The binder, an antibody Fv, covers a largely helical surface near the N-terminus of a thioesterase domain protein from Ferrimonas, along with neighbouring strands and loops. All structures and outcomes below come from a structural model and are plausible predictions, untested by experiment.

Target: MHTQWIQQLTALWHSTIPIAAQMGIRATDFDGDTLTTEADFAANQNLHGTMFAGSIYSHATLTGWGRVWLALQAQGLAGDIVLAEGQIHYRKPVTEAPQCRCTAQAVDLSALREGRNARVSLTVTLGQAARFEGRFVVLPVVPSEP

Starting design: VH: QVQLQQSGPGLVKPSGTLSLTCAVSGASVTSPAFWSWVRQSPGRGLEWIGGIFLGDIIFYSPSLKSRVTMSVDQPKNQFSLHLTSVTAADTAVYYCARMNFRDDYWGQGTLVTVSS VL: DIQLTQSPSSLSVSVGDRVTITCRASQAVTRFLAWYQQKPGKAPKLLLYAARRLQSGVPSRFSGSGSGTDFTLTISSLQPEDFATYYCQHFLPPPFFGGGTKVEIK

Structure prediction before any mutation:
């Protein structure tokens, strides 16, 4: 369990992405392969008392983003993470506090060492209620020339 | 509109405990930000001591971790610093601050002197 | 933890000079870097965030550059009110400060 990294990730989201703070998204566990996150249920409800579909998508997207960020930390790399494409399938209503999970055993970021964009495809699940497929691009950081 | 008001004693005896409180208006102390303590001693720059995020995620400076605790009093909308086993090296101006990626708010500063 | 090293530690300059201050991080921070200005007896004040973006009310003579590990704060034409100490801070939690650069007038 990587307690410091998940605390850093939560703080980074809330301090830099105001909507993530309103959603109450938090990283709750990371075992080296699987990132687990939660979001507030009440703040994200629709008119039917279930979770708003846009919030489900946003929660899943940030979970995928976070999994890429953790891979960057684990490999001692840096880059700007951008979602290039996202697809979600909604299967069941969400009627309680949501939990997203994103598992990846090897995230290939080697292109960054060559100054090129890295591409990462990830799957995020919200139990049996939703499945998100995301393609992320990590842009390399160019050293400053002072 | 966010305002931070510091309180606490300005004189602490060696080996005692430095205790400071920051009262917050215009925002909740559990709102998303680093609710931080920063100090500045003569001959030194700014030193981030620690911060509380969302009322329960706490980061401490590694150099002070063994002696520092921080807490939130949510009903009073306050957060506090306790630094134990103080020496003359802990004499500094102490600031509370709300820090975000895009903005900052600071308390007025409190000079704390560690002296017999 | 990410250490920030500022240079120079101090400099003596005249009004109208171009001032350049550097900040080097021990690990890449991408664009999570801020610059603060502090005048004697006052709390620090955020000047730039995201390495290059000016905080509201900050004059355009201030600019920032850099990404990754090497960052620069530039004052294009120093004004009398710019004599102060400048600190960089990374914003990858936990947020640490650099050692500071004191900008002095004769």
């Amino acid at each position: 369990m990587h307690t410091q990294w998940i605390q850093q990730l939560t703080a980074l989201w809330h301090s830099t992405i105001p909507i993530a703070a309103q959603m109450g998204i938090r990283a709750t566990d990371f075992d080296g392969d699987t990132l687990t996150t939660e979001a507030d249920f009440a703040a994200n409800q629709n008119l039917h008392g279930t979770m708003f579909a846009g919030s489900i998508y946003s929660h899943a997207t940030l979970t995928g983003w976070g999994r890429v960020w953790l891979a960057l930390q684990a490999q001692g790399l840096a880059g700007d993470i951008v979602l290039a494409e996202g697809q979600i399938h909604y299967r069941k209503p969400v009627t309680e506090a949501p939990q997203c999970r994103c598992t990846a055993q090897a995230v290939d970021l080697s292109a960054l060492r060559e100054g090129r964009n890295a591409r990462v495809s990830l799957t995020v699940t919200l139990g049996q209620a939703a499945r998100f497929e995301g393609r992320f691009v990590v842009l390399p950081v160019v050293p400053s020339e002072p | 509109q966010v305002q931070l008001q510091q309180s606490g004693p300005g004189l602490v005896k060696p080996s005692g405990t430095l205790s400071l409180t920051c009262a917050v208006s215009g925002a909740s102390v559990t709102s998303p930000a680093f609710w931080s303590w920063v100090r500045q001693s003569p001959g030194r720059g700014l030193e981030w001591i620690g911060g509380i995020f969302l009322g329960d995620i706490i980061f401490y400076s590694p150099s002070l971790k063994s002696r520092v605790t921080m807490s939130v009093d949510q009903p009073k909308n306050q957060f506090s610093l306790h630094l134990t086993s103080v020496t003359a090296a802990d004499t500094a101006v102490y600031y509370c601050a709300r820090m975000n990626f895009r903005d900052d708010y600071w308390g007025q500063g409190t000079l704390v002197t560690v002296s017999s | 933890d990410i250490q920030l090293t500022q240079s120079p530690s101090s400099l003596s300059v005249s009004v109208g000079d171009r001032v350049t201050i550097t900040c080097r991080a021990s690990q890449a921070v991408t664009r999570f870097l801020a610059w603060y200005q502090q005048k004697p007896g006052k709390a620090p004040k955020l000047l730039l965030y995201a390495a290059r973006r000016l905080q509201s009310g900050v004059p355009s003579r201030f600019s920032g550059s850099g990404s990754g590990t090497d960052f620069t704060l530039t004052i294009s034409s120093l004004q009398p009110e710019d004599f102060a100490t400048y600190y960089c801070q990374h914003f990858l939690p936990p947020p640490f400060f650099g050692g500071g650069t004191k900008v002095e007038i004769k």

Numbering is sequential along each chain. HC and LC mark the binder's heavy (VH) and light (VL) chains, and residues without either label belong to the target. Initially, the HC loops lie along the helical stretch from Q7 to A21, and HC D56 forms a salt bridge with R26. The LC shares that helical face and extends to A78, G79, D80, V141 and V142. Each mutant is built on and compared with the incumbent, the best design so far.

## Mutant 1: HC and LC CDR3

HC F101Y + HC R102D + LC P93K scores below the starting design. Originally, HC F101 rests on T16, HC R102 grazes T16 and P18, and LC P93 touches A11 while its backbone hydrogen-bonds to Q8. The model cannot place the mutant reliably, so its contacts are unknown. Losing the rigid proline or reversing the arginine's charge could contribute.

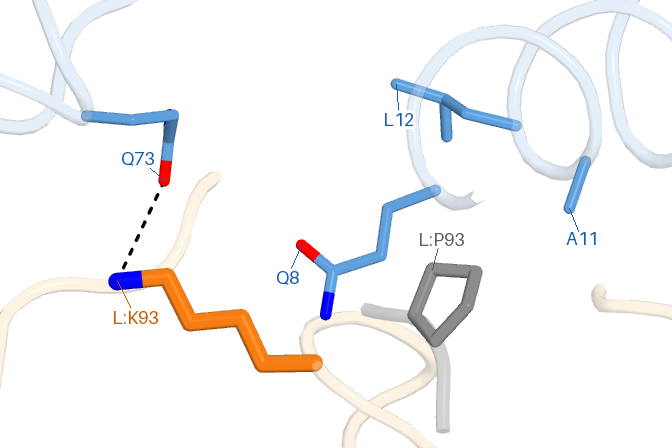
LC P93K beside Q8, A11, L12 and Q73, with the old side chain gray, the new one orange and target residues blue. The close-ups each come from a single predicted structure, whose polar contacts are dashed; a bond that most other predictions lack is treated as absent in the text.

## Mutant 2: HC CDR3 and LC CDR1

HC F101E + HC R102F + LC R31D gives a predicted loss, with no dependable binding geometry. LC R31 normally forms a salt bridge with D80, which an aspartate would probably repel. Glutamate also substitutes a charge for the aromatic ring against T16. Neither effect is isolated.

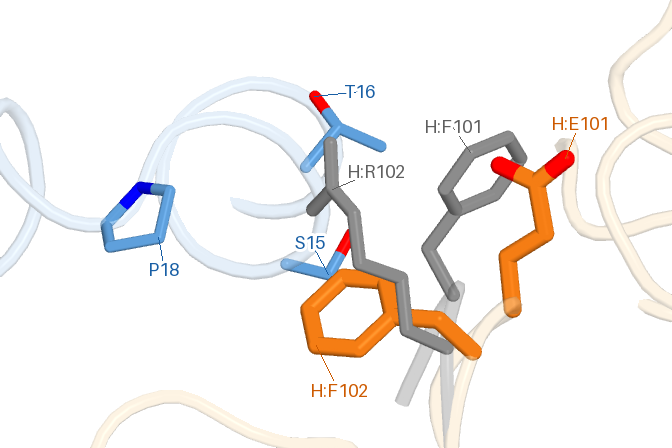
HC F101E + HC R102F near S15, T16 and P18, superimposed on the earlier design's pose.

## Mutant 3: HC CDR2 and CDR3

With HC F59Y + HC F101Y + HC R102K, predicted affinity decreases. Although the replacements are conservative, the mutant's placement is uncertain. HC F59 lies against Q7, Q8 and A11, and HC F101 against T16. Added hydroxyls may fit poorly there, or lysine may be an inadequate substitute for arginine.

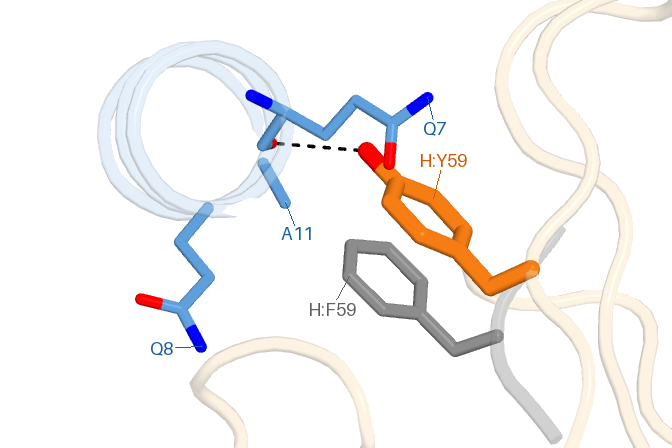
HC F59Y beside Q7, Q8 and A11.

## Mutant 4: HC CDR2, LC CDR1 and CDR3

Computed binding goes down for HC F59S + LC T30F + LC P93Y, and no reliable complex emerges. Serine removes the ring covering Q7, Q8 and A11. The new aromatics may crowd the sites that LC T30 fills at A78, G79 and V141, and LC P93 at Q8 and A11. The starting design remains the incumbent.

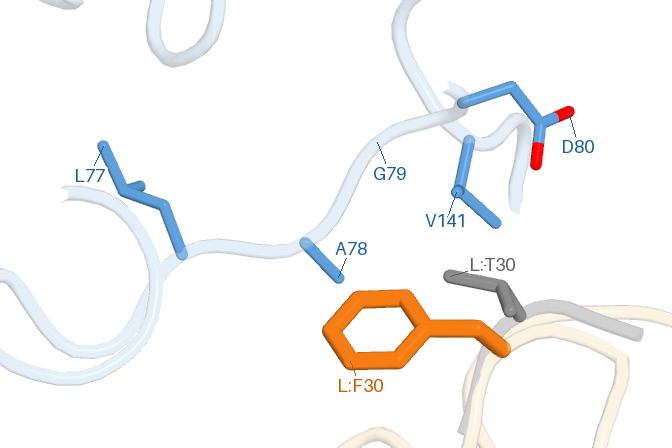
LC T30F near L77, A78, G79, D80 and V141, overlaid on the earlier design's pose.

## Mutant 5: HC CDR3 and LC CDR1

HC N100G + LC V29I produces a large predicted gain and becomes the incumbent. Glycine gives up the asparagine's marginal contact with S15, while isoleucine brushes A78 and V141, which valine does not consistently reach. HC F101 now also rests on S15. Meanwhile, HC P32 loses A21, HC F53 loses S15 and HC F59 loses Q8.

Glycine may let the loop settle closer to the helix, but these modest shifts do not explain the size of the gain, and neither replacement is tested alone.

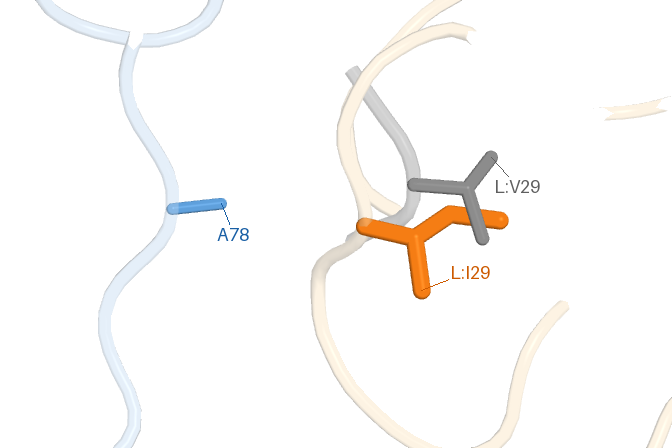
LC V29I beside A78.

## Mutant 6: HC CDR2, LC CDR1 and CDR3

HC L54F + LC A28S + LC L92M scores far below the incumbent. Beforehand, HC L54 sits against H14, LC L92 against L12, and LC A28 just reaches A78. Afterwards the binding mode is unresolved. Both leucine sites may be sensitive to shape, since phenylalanine and methionine remain hydrophobic.

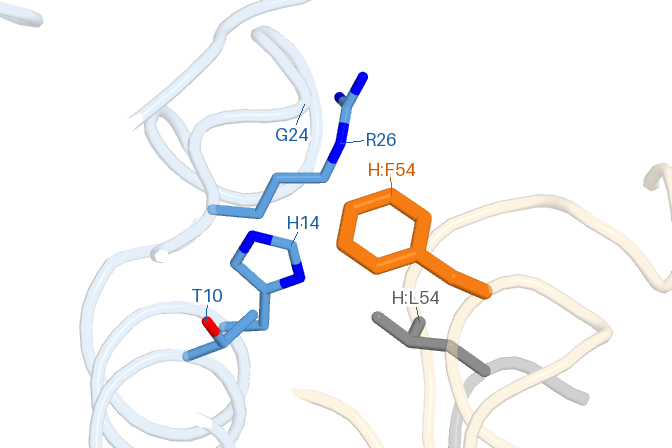
HC L54F among T10, H14, G24 and R26.

## Mutant 7: HC CDR1, LC CDR1 and CDR3

Predicted affinity increases with HC F34W + LC F32L + LC F91W, and all three replacements are carried forward. HC W34 keeps the contact with A11. LC L32 meets L12 more lightly than phenylalanine does, and LC W91 trades firm contact with S15 for glancing contact with L12 and S15.

Nearby, HC F59 gains Q4 and Q8, and LC P93 gains A11. The redistributed bulk may seat the helix better, since the added packing comes from unchanged residues.

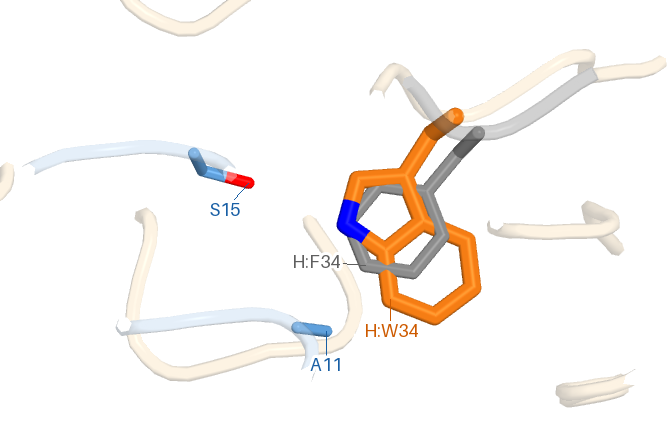
HC F34W beside A11 and S15.

## Mutant 8: LC CDR2 and CDR3

LC Q55A + LC P93A + LC P95F is much less likely to bind, by the model, which finds no trustworthy pose. Of the original residues, only LC P93 steadily engages the target, through its backbone hydrogen bond to Q8 and packing with Q8, A11 and L12. Removing both prolines may loosen the loop that presents these contacts.

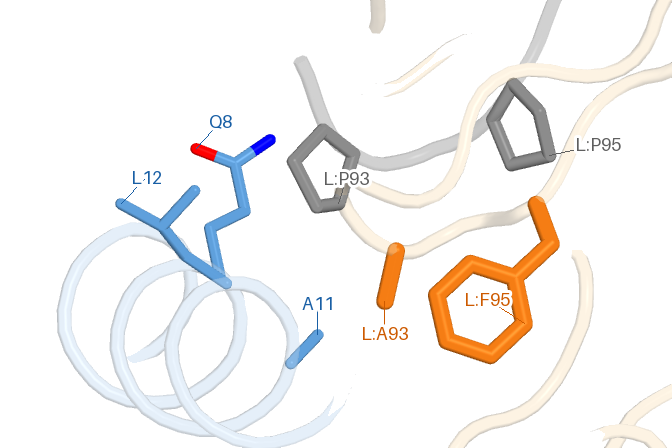
LC P93A + LC P95F with Q8, A11 and L12.

## Mutant 9: HC CDR2 and CDR3, LC CDR1

HC L54E + HC R102H + LC L32N lowers predicted affinity. Glutamate keeps the packing against H14 and adds a hydrogen bond to it. However, histidine loses the hydrogen bond that HC R102 makes to the T16 backbone in the incumbent. LC N32 still only skims L12, while HC F101 loses S15 and LC P93 loses its packing on Q8. The new hydrogen bond apparently fails to offset the other changes.

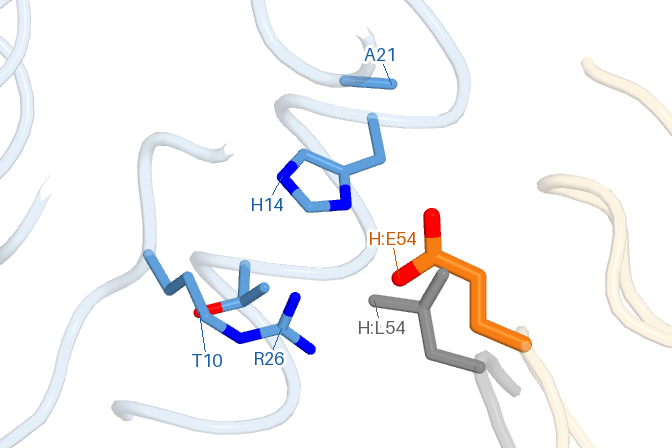
HC L54E among T10, H14, A21 and R26.

## Mutant 10: HC CDR2

A predicted loss follows HC F53L + HC L54W. HC L53 retains A11 and H14 and adds S15, but HC W54 lies on A21 instead of H14. HC P32 likewise moves from H14 to A21, the salt bridge from HC D56 to R26 disappears, and HC I57 loses Q7. HC W34 gains S15 and HC F59 gains A11, yet the disturbance around H14 and R26 probably matters more.

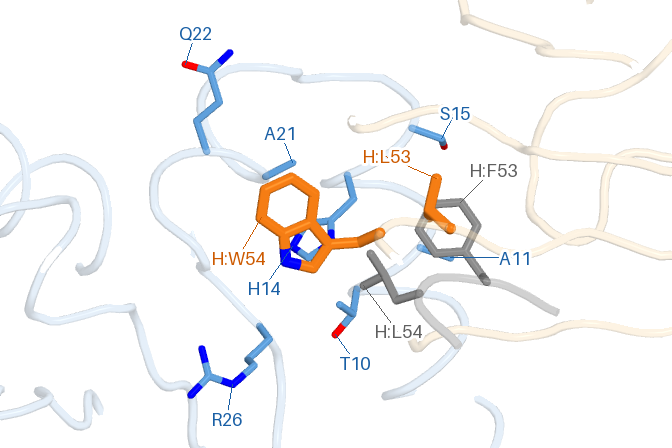
HC F53L + HC L54W with T10, A11, H14, S15, A21, Q22 and R26.

## Mutant 11: HC CDR2 and LC CDR3

Computed binding goes down sharply for HC L54G + HC I57M + LC P93A, leaving the complex poorly defined. Glycine removes the side chain against H14, flexible methionine replaces the branched contact with Q7 and T10, and alanine offers less surface to Q8, A11 and L12. Several parts of the helix contact may weaken together.

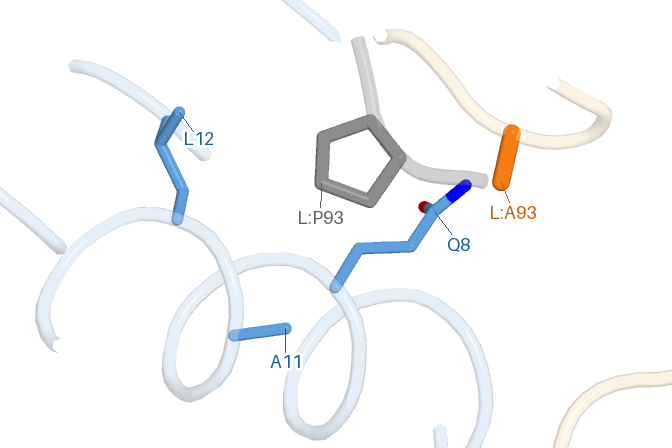
LC P93A near Q8, A11 and L12, superimposed on the earlier design's pose.

## Mutant 12: LC CDR1

LC I29D + LC L32N scores well below the incumbent. LC I29 has no persistent target contact in the incumbent, whereas aspartate grazes A78 and V141. Position 32 keeps its light contact with L12. HC F59 loses Q8 and LC P93 loses A11, though LC L92 gains L12.

These changes seem small for so large a loss. LC position 29 typically points inward and anchors the loop, so a charge there may destabilize it.

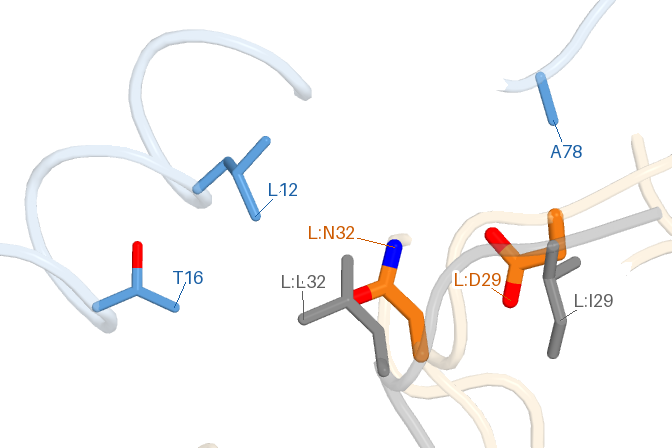
LC I29D + LC L32N with L12, T16 and A78.

## Mutant 13: HC CDR1 and LC CDR2

HC W35F + LC Q55A leaves predicted affinity essentially unchanged and is not retained. Neither position steadily contacts the target before or after. The tolerance of LC Q55A here suggests that the proline replacements drive the loss in mutant 8.

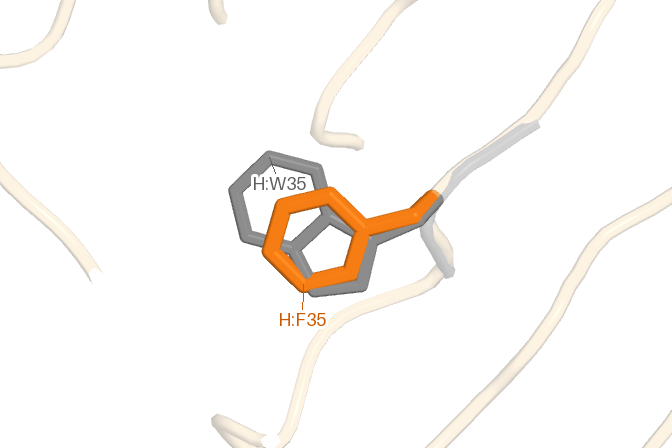
HC W35F, with no target residue near enough to be drawn.

## Mutant 14: HC CDR2 and LC CDR1

HC L54H + LC I29D brings a large predicted loss. Histidine only skims H14 and A21, where leucine sits firmly on H14, and LC D29 just reaches A78. The salt bridge from HC D56 to R26 and the hydrogen bond from HC R102 to T16 both vanish, although LC L92 gains Q8. Both mutants carrying LC I29D fare much worse, which implicates the aspartate without isolating it.

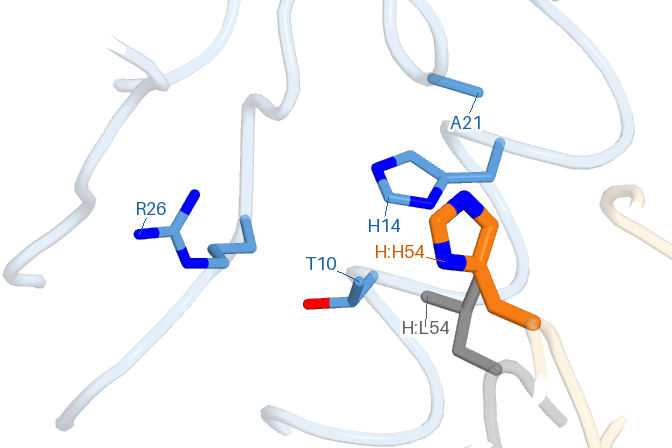
HC L54H among T10, H14, A21 and R26.

## Final design and target preferences

The best design is mutant 7, which carries HC F34W + HC N100G + LC V29I + LC F32L + LC F91W. It scores far above the start, and its interface is modelled with confidence.

Final design: VH: QVQLQQSGPGLVKPSGTLSLTCAVSGASVTSPAWWSWVRQSPGRGLEWIGGIFLGDIIFYSPSLKSRVTMSVDQPKNQFSLHLTSVTAADTAVYYCARMGFRDDYWGQGTLVTVSS VL: DIQLTQSPSSLSVSVGDRVTITCRASQAITRLLAWYQQKPGKAPKLLLYAARRLQSGVPSRFSGSGSGTDFTLTISSLQPEDFATYYCQHWLPPPFFGGGTKVEIK

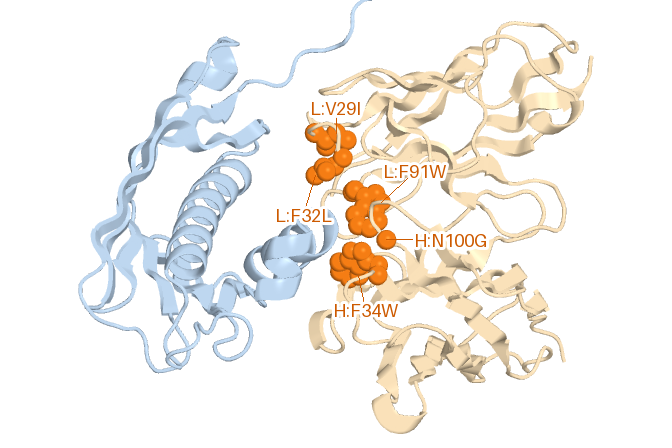
The whole final complex, with the target pale blue, the binder pale orange and side chains that differ from the start as orange spheres.

The predictions favor closely fitted nonpolar side chains along the helical face. HC F59 and HC I57 cover the stretch from Q4 to T10, HC W34 and HC F53 meet A11, and HC P32, HC F53 and HC L54 surround H14. HC F101 covers S15 and T16, while LC P93 fits against Q8, A11 and L12 and hydrogen-bonds to Q8.

Around this core, they favor an acid at HC 56 for R26, arginine at LC 31 for D80, and arginine at HC 102 for the T16 backbone. Small polar residues complete the edge, with LC T30 against G79 and framework LC S67 hydrogen-bonding to the V142 backbone.

The model also prefers glycine at HC 100 together with isoleucine at LC 29, and tryptophans at HC 34 and LC 91 together with leucine at LC 32. It disfavors combinations that replace HC L54, HC F59, HC F101, HC R102 or LC P93, or that put aspartate at LC 29 or LC 31. Because every mutant combines replacements, these preferences are firmer for the groups than for any single position.